# Shaping a minibinder against a Phytophthora GAF domain

The target is a GAF domain-containing protein from Phytophthora, and the sequence used here may represent just one domain of it.

Target sequence: MPKTAANGSVPDAPIPLNEKDRLAAIARSRIMGLEDASELDMLCNLAASQLDCTISIVTAVTAGQMTVLGSNKEDLRRVTLPREHSFCQHTVMTSTPLLVPHPEADVRFQNINGRTAFDVRCYCGFPIVDEDNTVIGSLLFGNEEVG

The site of interest spans helices, strands and loops. It offers nonpolar side chains such as leucine, isoleucine and phenylalanine, along with acidic and basic residues. The binder is a helical miniprotein of 94 residues.

Starting binder: NRKDEMEFTEKAYKKMRTFKKEIKDPEERKEVRKTARFLAIGLVVYEVFKAIRKSDNKEERRERLRRVVSKLVRMLEEVEEEEEEEEEEEEEEE

The two are predicted to dock like this:
Amino acid sequence: MPKTAANGSVPDAPIPLNEKDRLAAIARSRIMGLEDASELDMLCNLAASQLDCTISIVTAVTAGQMTVLGSNKEDLRRVTLPREHSFCQHTVMTSTPLLVPHPEADVRFQNINGRTAFDVRCYCGFPIVDEDNTVIGSLLFGNEEVG
Amino acid sequence: NRKDEMEFTEKAYKKMRTFKKEIKDPEERKEVRKTARFLAIGLVVYEVFKAIRKSDNKEERRERLRRVVSKLVRMLEEVEEEEEEEEEEEEEEE
């Protein structure tokens, strides 16, 4: 049986076993109502500068969407993507950092809009984790050059 | 389990800051500093979550997040201060 959603589609996002708990943690934290997050923007500016990265964002991942809560790039703030089109779809699957040095060659990410919208050549994501080991989002970094 | 991982990361950060004083190779010291900064940012990510979760209103959230940003700034300044001290202690040597 050929697996052929290849022409312009992306795979469904993986769903962690604790997805129900994860979504409840997001609701309790009320982070989706965080409309004035200049402090998160400052964090992203500092982090990007210190790691020599072009892009840094803080995200939340809901059932169907990734939302940028803060960024060093003004035009990325409060942007949303479908979850399956974000790097963060996989960051929420574990409580450890995710490193993708060549996303254009990685079958998980080569066709996602998150890669092309950011022109990302290297991705590193830190999960933002609740006390109950529940990942609600990420702090991520992207660079236009490998390295 | 998770608390143990944060304690391990914090110990790694402190060891990296102390260890770089013994390194003479400029390229190796640069990599150790980069790793220390990476670990500092990773530790602060946990603080971001705590600041958001523990806040009861927008003003408290902003205050807690400002403290998180200030903490990161201080940690990064400490890395820079140690680098300046090391350069001052070294004479020249091609």

All structures and binding effects described here are computed predictions, and none is an experimental finding. Each mutant is built on the running best, the most favorably predicted design so far, and is compared with it. Mutations always refer to the binder.

## The binder's helices and their connecting loop

The starting design has no reliably predicted position on the target. Whenever a mutant shares that uncertainty, its outcome cannot be traced to particular contacts.

Phe38Met leaves predicted affinity about the same. It replaces a rigid aromatic ring in the binder's second helix with a flexible chain that is still nonpolar. Neither version settles into a definite binding mode, and the starting design remains the running best.

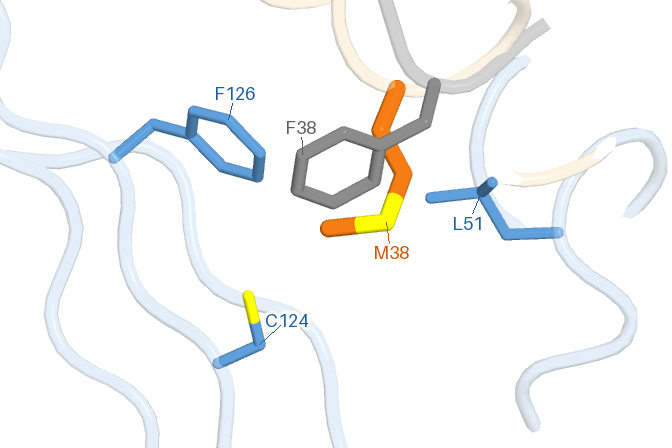
Phe38Met, with the old side chain in gray, the new one in orange and the target's Leu51, Cys124 and Phe126 in blue. Throughout, dashed lines are the polar contacts of just the one model drawn; the text counts only contacts that most of the models share.

Val69Phe also comes out level in the prediction. A small, branched side chain in the third helix becomes a large aromatic one, but the added bulk does not give the binder a clear place to dock. The mutation is not kept.

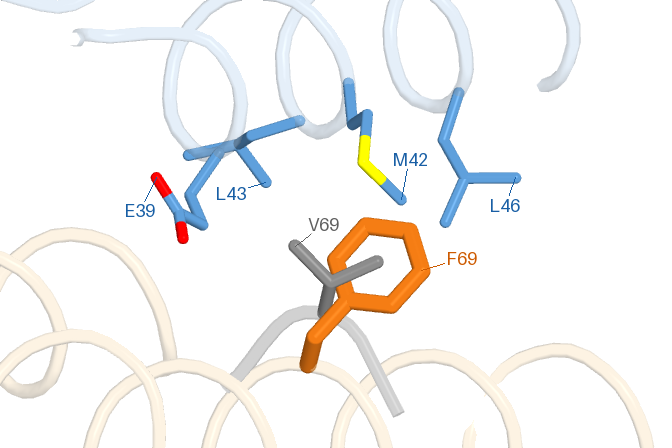
Val69Phe with the target's Glu39, Met42, Leu43 and Leu46.

Ile41Val + Asp56Asn is predicted to be tolerated, without any gain. One mutation trims a carbon from a side chain in the second helix, and the other removes a negative charge from the loop that follows. Placement stays uncertain, and the running best is unchanged.

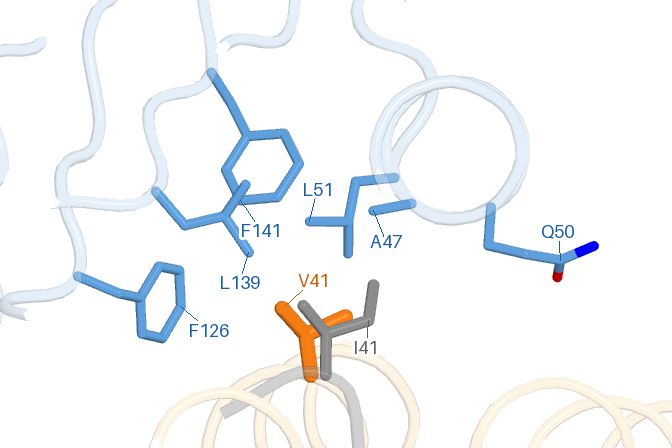
Ile41Val with nearby target residues, including Ala47, Leu51, Phe126 and Phe141.

Arg53Tyr + Arg61Glu comes out behind in the prediction. The loop gains an aromatic ring and the third helix undergoes a charge reversal, making the binder more negative. That could be unfavorable near acidic target residues, but there is no dependable geometry to support the idea or to separate the mutations. Both are dropped.

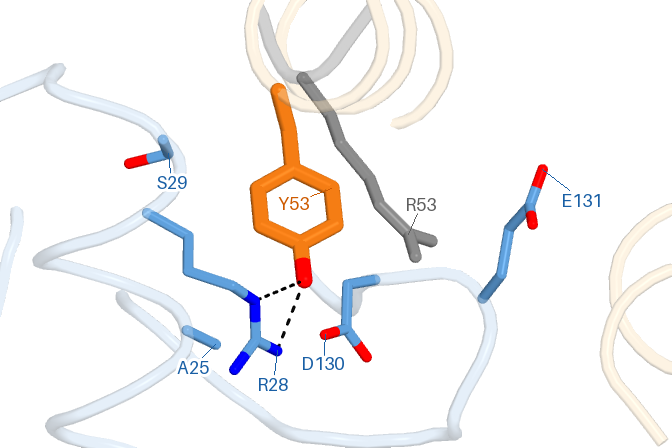
Arg53Tyr with the target's Ala25, Arg28, Ser29, Asp130 and Glu131.

Leu65Glu + Leu72Glu is predicted to weaken binding and is discarded. These leucines lie two turns apart on the same face of the third helix. Charged groups are costly to bury, so the glutamates may spoil a surface needed for folding or docking, although neither model places it reliably.

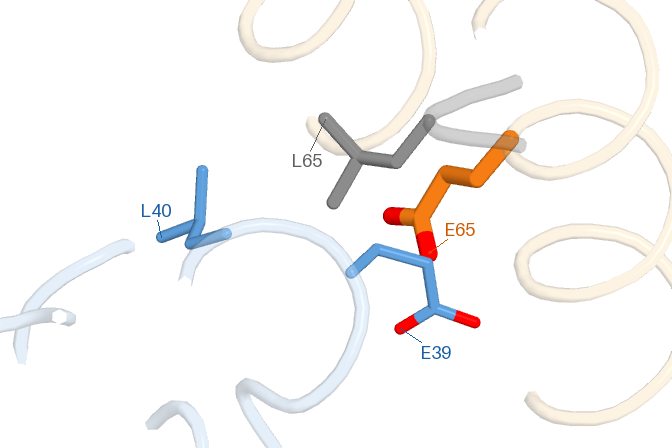
Leu65Glu with the target's Glu39 and Leu40.

Asp56Asn, now on its own, makes no appreciable difference to predicted affinity. Asparagine keeps roughly the size and shape of aspartate without its charge. In this poorly docked background the loop seems indifferent to that swap, and the starting design stays.

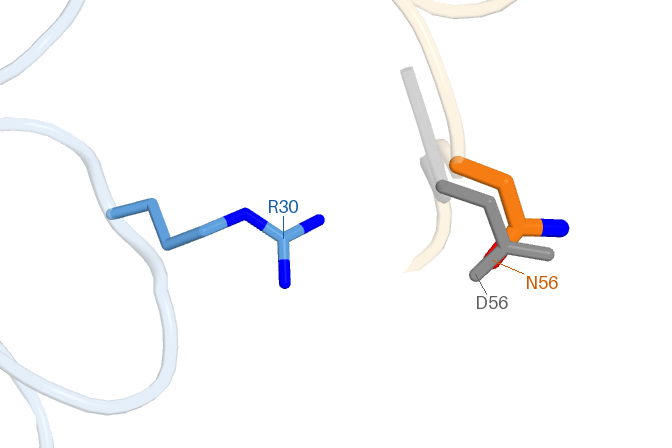
Asp56Asn with the target's Arg30.

## Side chains along the second and third helices

With Leu65Lys, predicted affinity is lower. The complex is again too uncertain to show why, but this time the position is tested alone. Both charges have now appeared here in unfavorable mutants, which suggests that the loss of leucine matters more than the sign of the charge. Leu65 is retained.

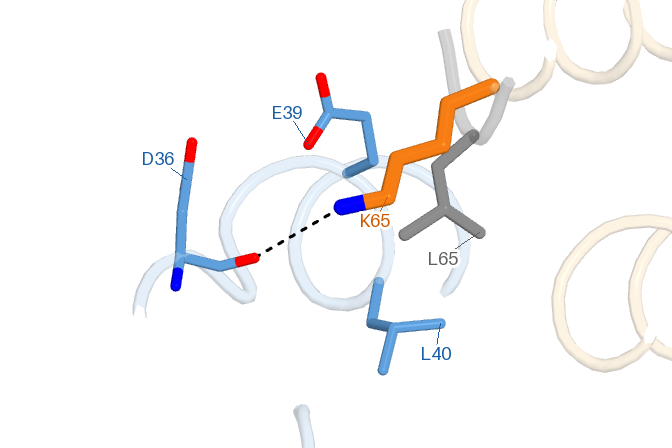
Leu65Lys with the target's Asp36, Glu39 and Leu40.

Val45Lys + Leu76Lys is predicted to be damaging. The second and third helices each trade a nonpolar side chain for a long, charged one. Lost hydrophobic surface is a plausible cause, though no contacts can be assigned and either mutation could be responsible. Neither is kept.

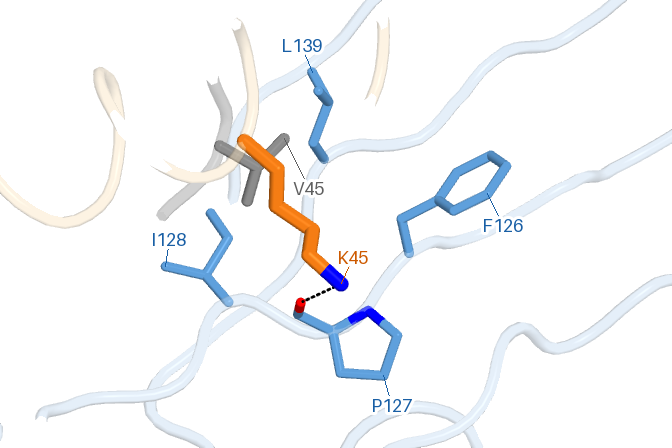
Val45Lys with the target's Phe126, Pro127, Ile128 and Leu139.

Phe49Ile + Leu72Thr falls behind the running best in the prediction. The second helix loses an aromatic ring, and the third gets a smaller, more polar residue. Both new side chains branch close to the backbone, which helices tend to disfavor. Docking remains unresolved, so this explanation is tentative, and the pair is set aside.

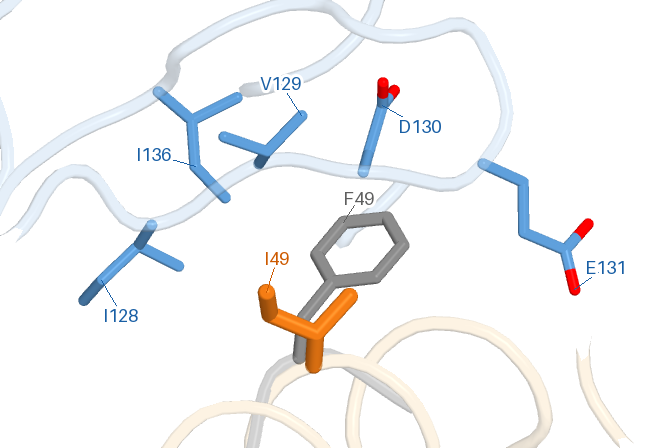
Phe49Ile with the target's Ile128, Val129, Asp130, Glu131 and Ile136.

Lys34Gln + Arg53Ser comes out ahead in the prediction, and the binder now takes a defined position on the target. Its Gln34, in the second helix, hydrogen-bonds to the backbone of the target's Leu51. Its Ser53, in the loop, rests against the target's Ser29.

Both mutations replace a long, positive side chain with a shorter, neutral, polar one, which may allow a closer approach. They arrive together, so neither can take the credit alone. The pair is carried forward as the new running best.

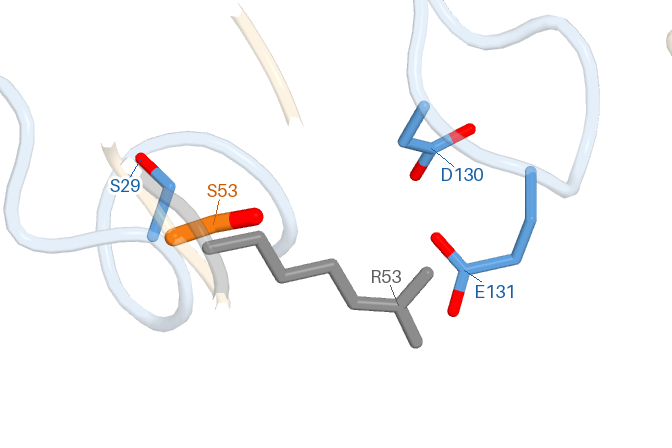
Arg53Ser with the target's Ser29, Asp130 and Glu131.

## The target's Phe126 patch and the helix bearing Leu43

Gly42Arg is predicted to strengthen binding greatly. Glycine, in the binder's second helix, only grazes the target's Phe126, whereas arginine lies against both Phe126 and Pro97. Its long hydrocarbon stem and flat tip suit ring-shaped neighbors, so it probably fills space that glycine leaves empty. Replacing glycine may also steady the helix.

Other contacts shift as well. The binder's Arg2 leaves the target's Val129, meets Asn133 and hydrogen-bonds to the backbone of Asp130, while the binder's Tyr46 now contacts Val129. The binder's Phe38 loses touch with the target's Leu51, and its Lys54 gives up a salt bridge to Glu131. Arg42 joins the running best.

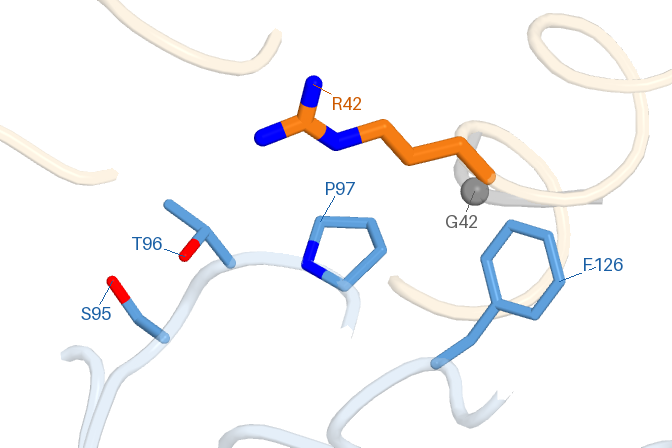
Gly42Arg with the target's Ser95, Thr96, Pro97 and Phe126.

Val69Ile raises predicted affinity further. From the third helix, valine contacts only the target's Leu43, while isoleucine also reaches Glu39 and Met42. One extra carbon seems to improve the fit against this target helix. The larger phenylalanine brought no gain here, but it was tried before the binder had a defined position, so it sets no firm size limit. Ile69 is carried forward.

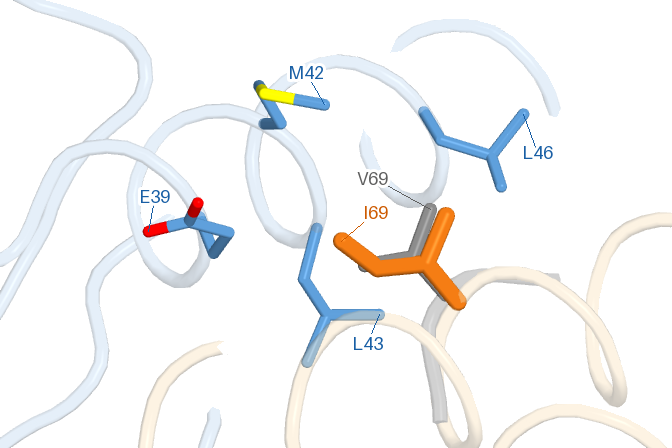
Val69Ile with the target's Glu39, Met42, Leu43 and Leu46.

## The binder's loop and second helix

Asp56Glu comes out far behind in the prediction. Neither residue makes a persistent contact with the target from this loop position, so local contacts do not explain the drop.

The differences appear elsewhere. The binder's Glu5 loses its hydrogen bond to the target's Ser95, its Phe38 leaves Leu99, and its Arg2 moves from Asn133 to Val129. Its Phe49 gains a contact with Ile128. The longer side chain may alter the loop and thereby the seating of the helices. Asp56 stays.

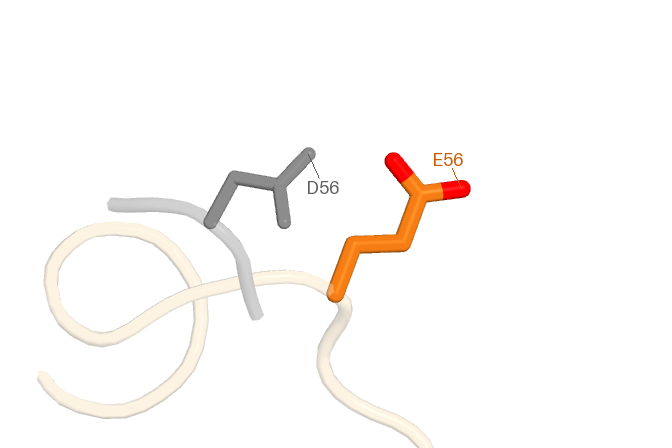
Asp56Glu, with the old binder laid onto the new pose and no target residue close enough to be drawn.

Phe38Met + Ser55Val is predicted to be advantageous. Phenylalanine contacts the target's Pro97, Leu99, Cys124 and Phe126, whereas methionine keeps Phe126 and reaches Leu51 instead of the others. In the loop, Ser55 has no lasting target contact, and Val55 just brushes the target's Arg30.

The loop's neighbors rearrange too. The binder's Ile52 shifts from the target's Leu40 to Leu34, and its Ser53 settles against Ser29. Its Lys54 gains contact with Arg28 and escapes a close approach to the like charge of Arg30. A better-seated loop may contribute as much as the flexible methionine. Phe38Met alone was neutral, but in the undocked starting design, so the credit remains undivided. Both mutations enter the running best.

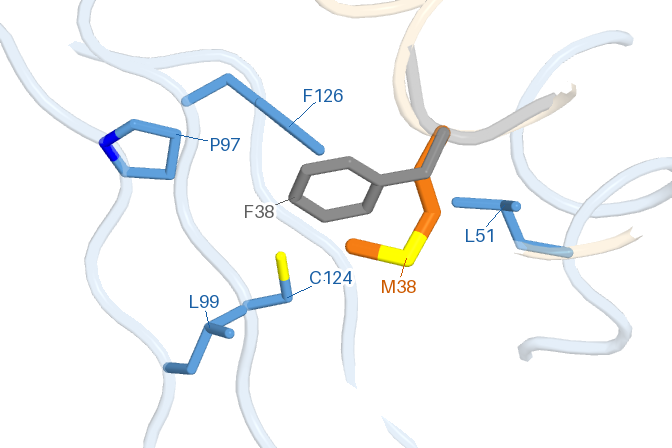
Phe38Met with the target's Leu51, Pro97, Leu99, Cys124 and Phe126.

Asp56Glu, tried in this new background, is again predicted to be highly damaging. Aspartate now forms a salt bridge with the target's Arg30, and glutamate preserves it. However, the binder's Arg2 loses its hydrogen bond to the backbone of the target's Asp130, and its Ile41 loses contact with Phe126.

Keeping a charge pair is evidently not enough in these models. Glutamate fares badly with or without the bridge, while the similarly sized asparagine was tolerated at the start. Side-chain length may therefore matter to the loop's shape. Aspartate is retained.

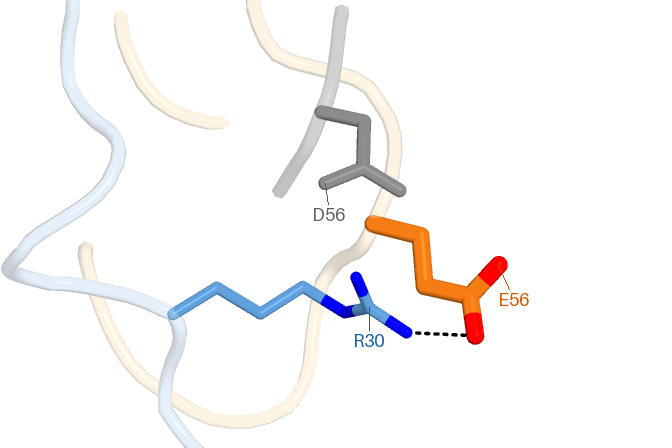
Asp56Glu with the target's Arg30.

## The target's strands around Ile128

For Val45Ala + Glu82Ala, predicted affinity is lower. The binder's Val45 sits snugly against the target's Phe126, Ile128 and Leu139, while alanine only skims those residues and Pro127. Position 82, in the third helix, has no stable target contact in either form. An underfilled hydrophobic patch is the likelier cause, although the mutations are not tested separately. The running best stands.

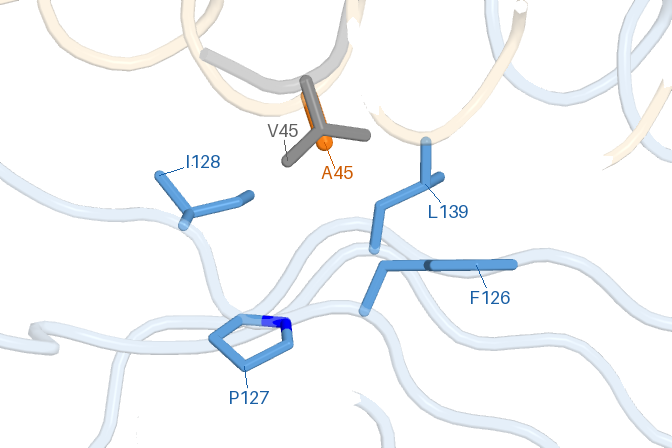
Val45Ala, from the mutant that also carries Glu82Ala, with the target's Phe126, Pro127, Ile128 and Leu139.

Phe19Leu + Val45Ala is likewise predicted to weaken binding and is not kept. Position 19, in the first helix, makes no sustained contact with the target before or after. Ala45 again loosens the fit against the target's strands, and a new contact between the binder's Arg2 and the target's Val129 does not make up for the loss. The recurrence points toward position 45, though an effect of Phe19Leu on the binder's fold cannot be excluded.

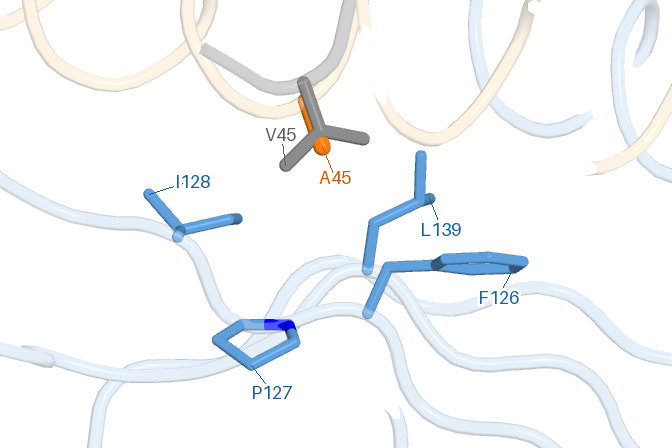
Val45Ala, from the mutant that also carries Phe19Leu, with the target's Phe126, Pro127, Ile128 and Leu139.

## What the target wants from a binder

The best design overall carries Lys34Gln + Phe38Met + Gly42Arg + Arg53Ser + Ser55Val + Val69Ile. It comes out far ahead of the start in the prediction, and its interface is modelled with confidence.

Final binder: NRKDEMEFTEKAYKKMRTFKKEIKDPEERKEVRQTARMLAIRLVVYEVFKAISKVDNKEERRERLRRVISKLVRMLEEVEEEEEEEEEEEEEEE

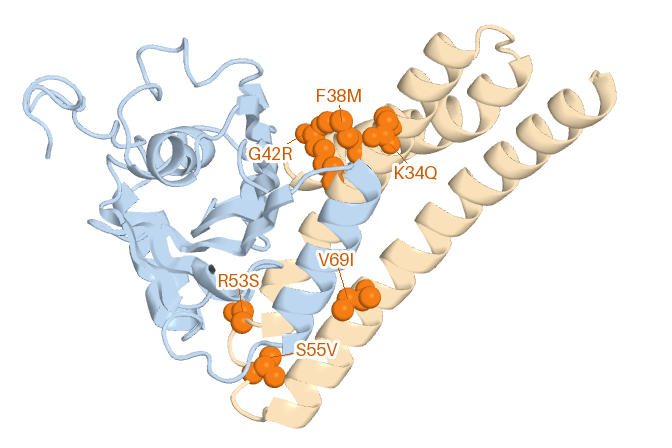
The whole final complex, with the target in pale blue, the binder in pale orange and the side chains that differ from the start as orange spheres.

The predictions favor a well-filled, largely nonpolar face on the binder's second helix. Met38, Ile41, Arg42 and Val45 gather around the target's Phe126, while Tyr46 and Phe49 cover Val129 and Ile52 meets Ile31 and Leu34. Position 42 does much better with a long side chain than with glycine, and position 45 appears to need more bulk than alanine.

On the third helix, the models favor aliphatic residues. Leu65, Ile69, Leu72 and Leu76 run along the target helix bearing Leu40, Leu43 and Leu46, with isoleucine preferred to valine at 69.

Polar contacts border this core. The binder's Arg62 and Arg66 pair with the target's Glu39, and Arg62 also reaches Asp36. Its Arg2, Glu5 and Arg61 add hydrogen bonds, and its Asp56 pairs with Arg30. Most of these are not tested individually. Neutral residues at binder positions 34 and 53 are favored as a pair, although Gln34's hydrogen bond is not a feature of the final interface.

The predictions argue against placing charges at the binder's nonpolar positions 45, 65, 72 and 76, and against shrinking the side chains at 45, 49 and 72, though most of that evidence comes from paired mutations. Their strongest warning is against lengthening Asp56 to glutamate, even when its salt bridge survives.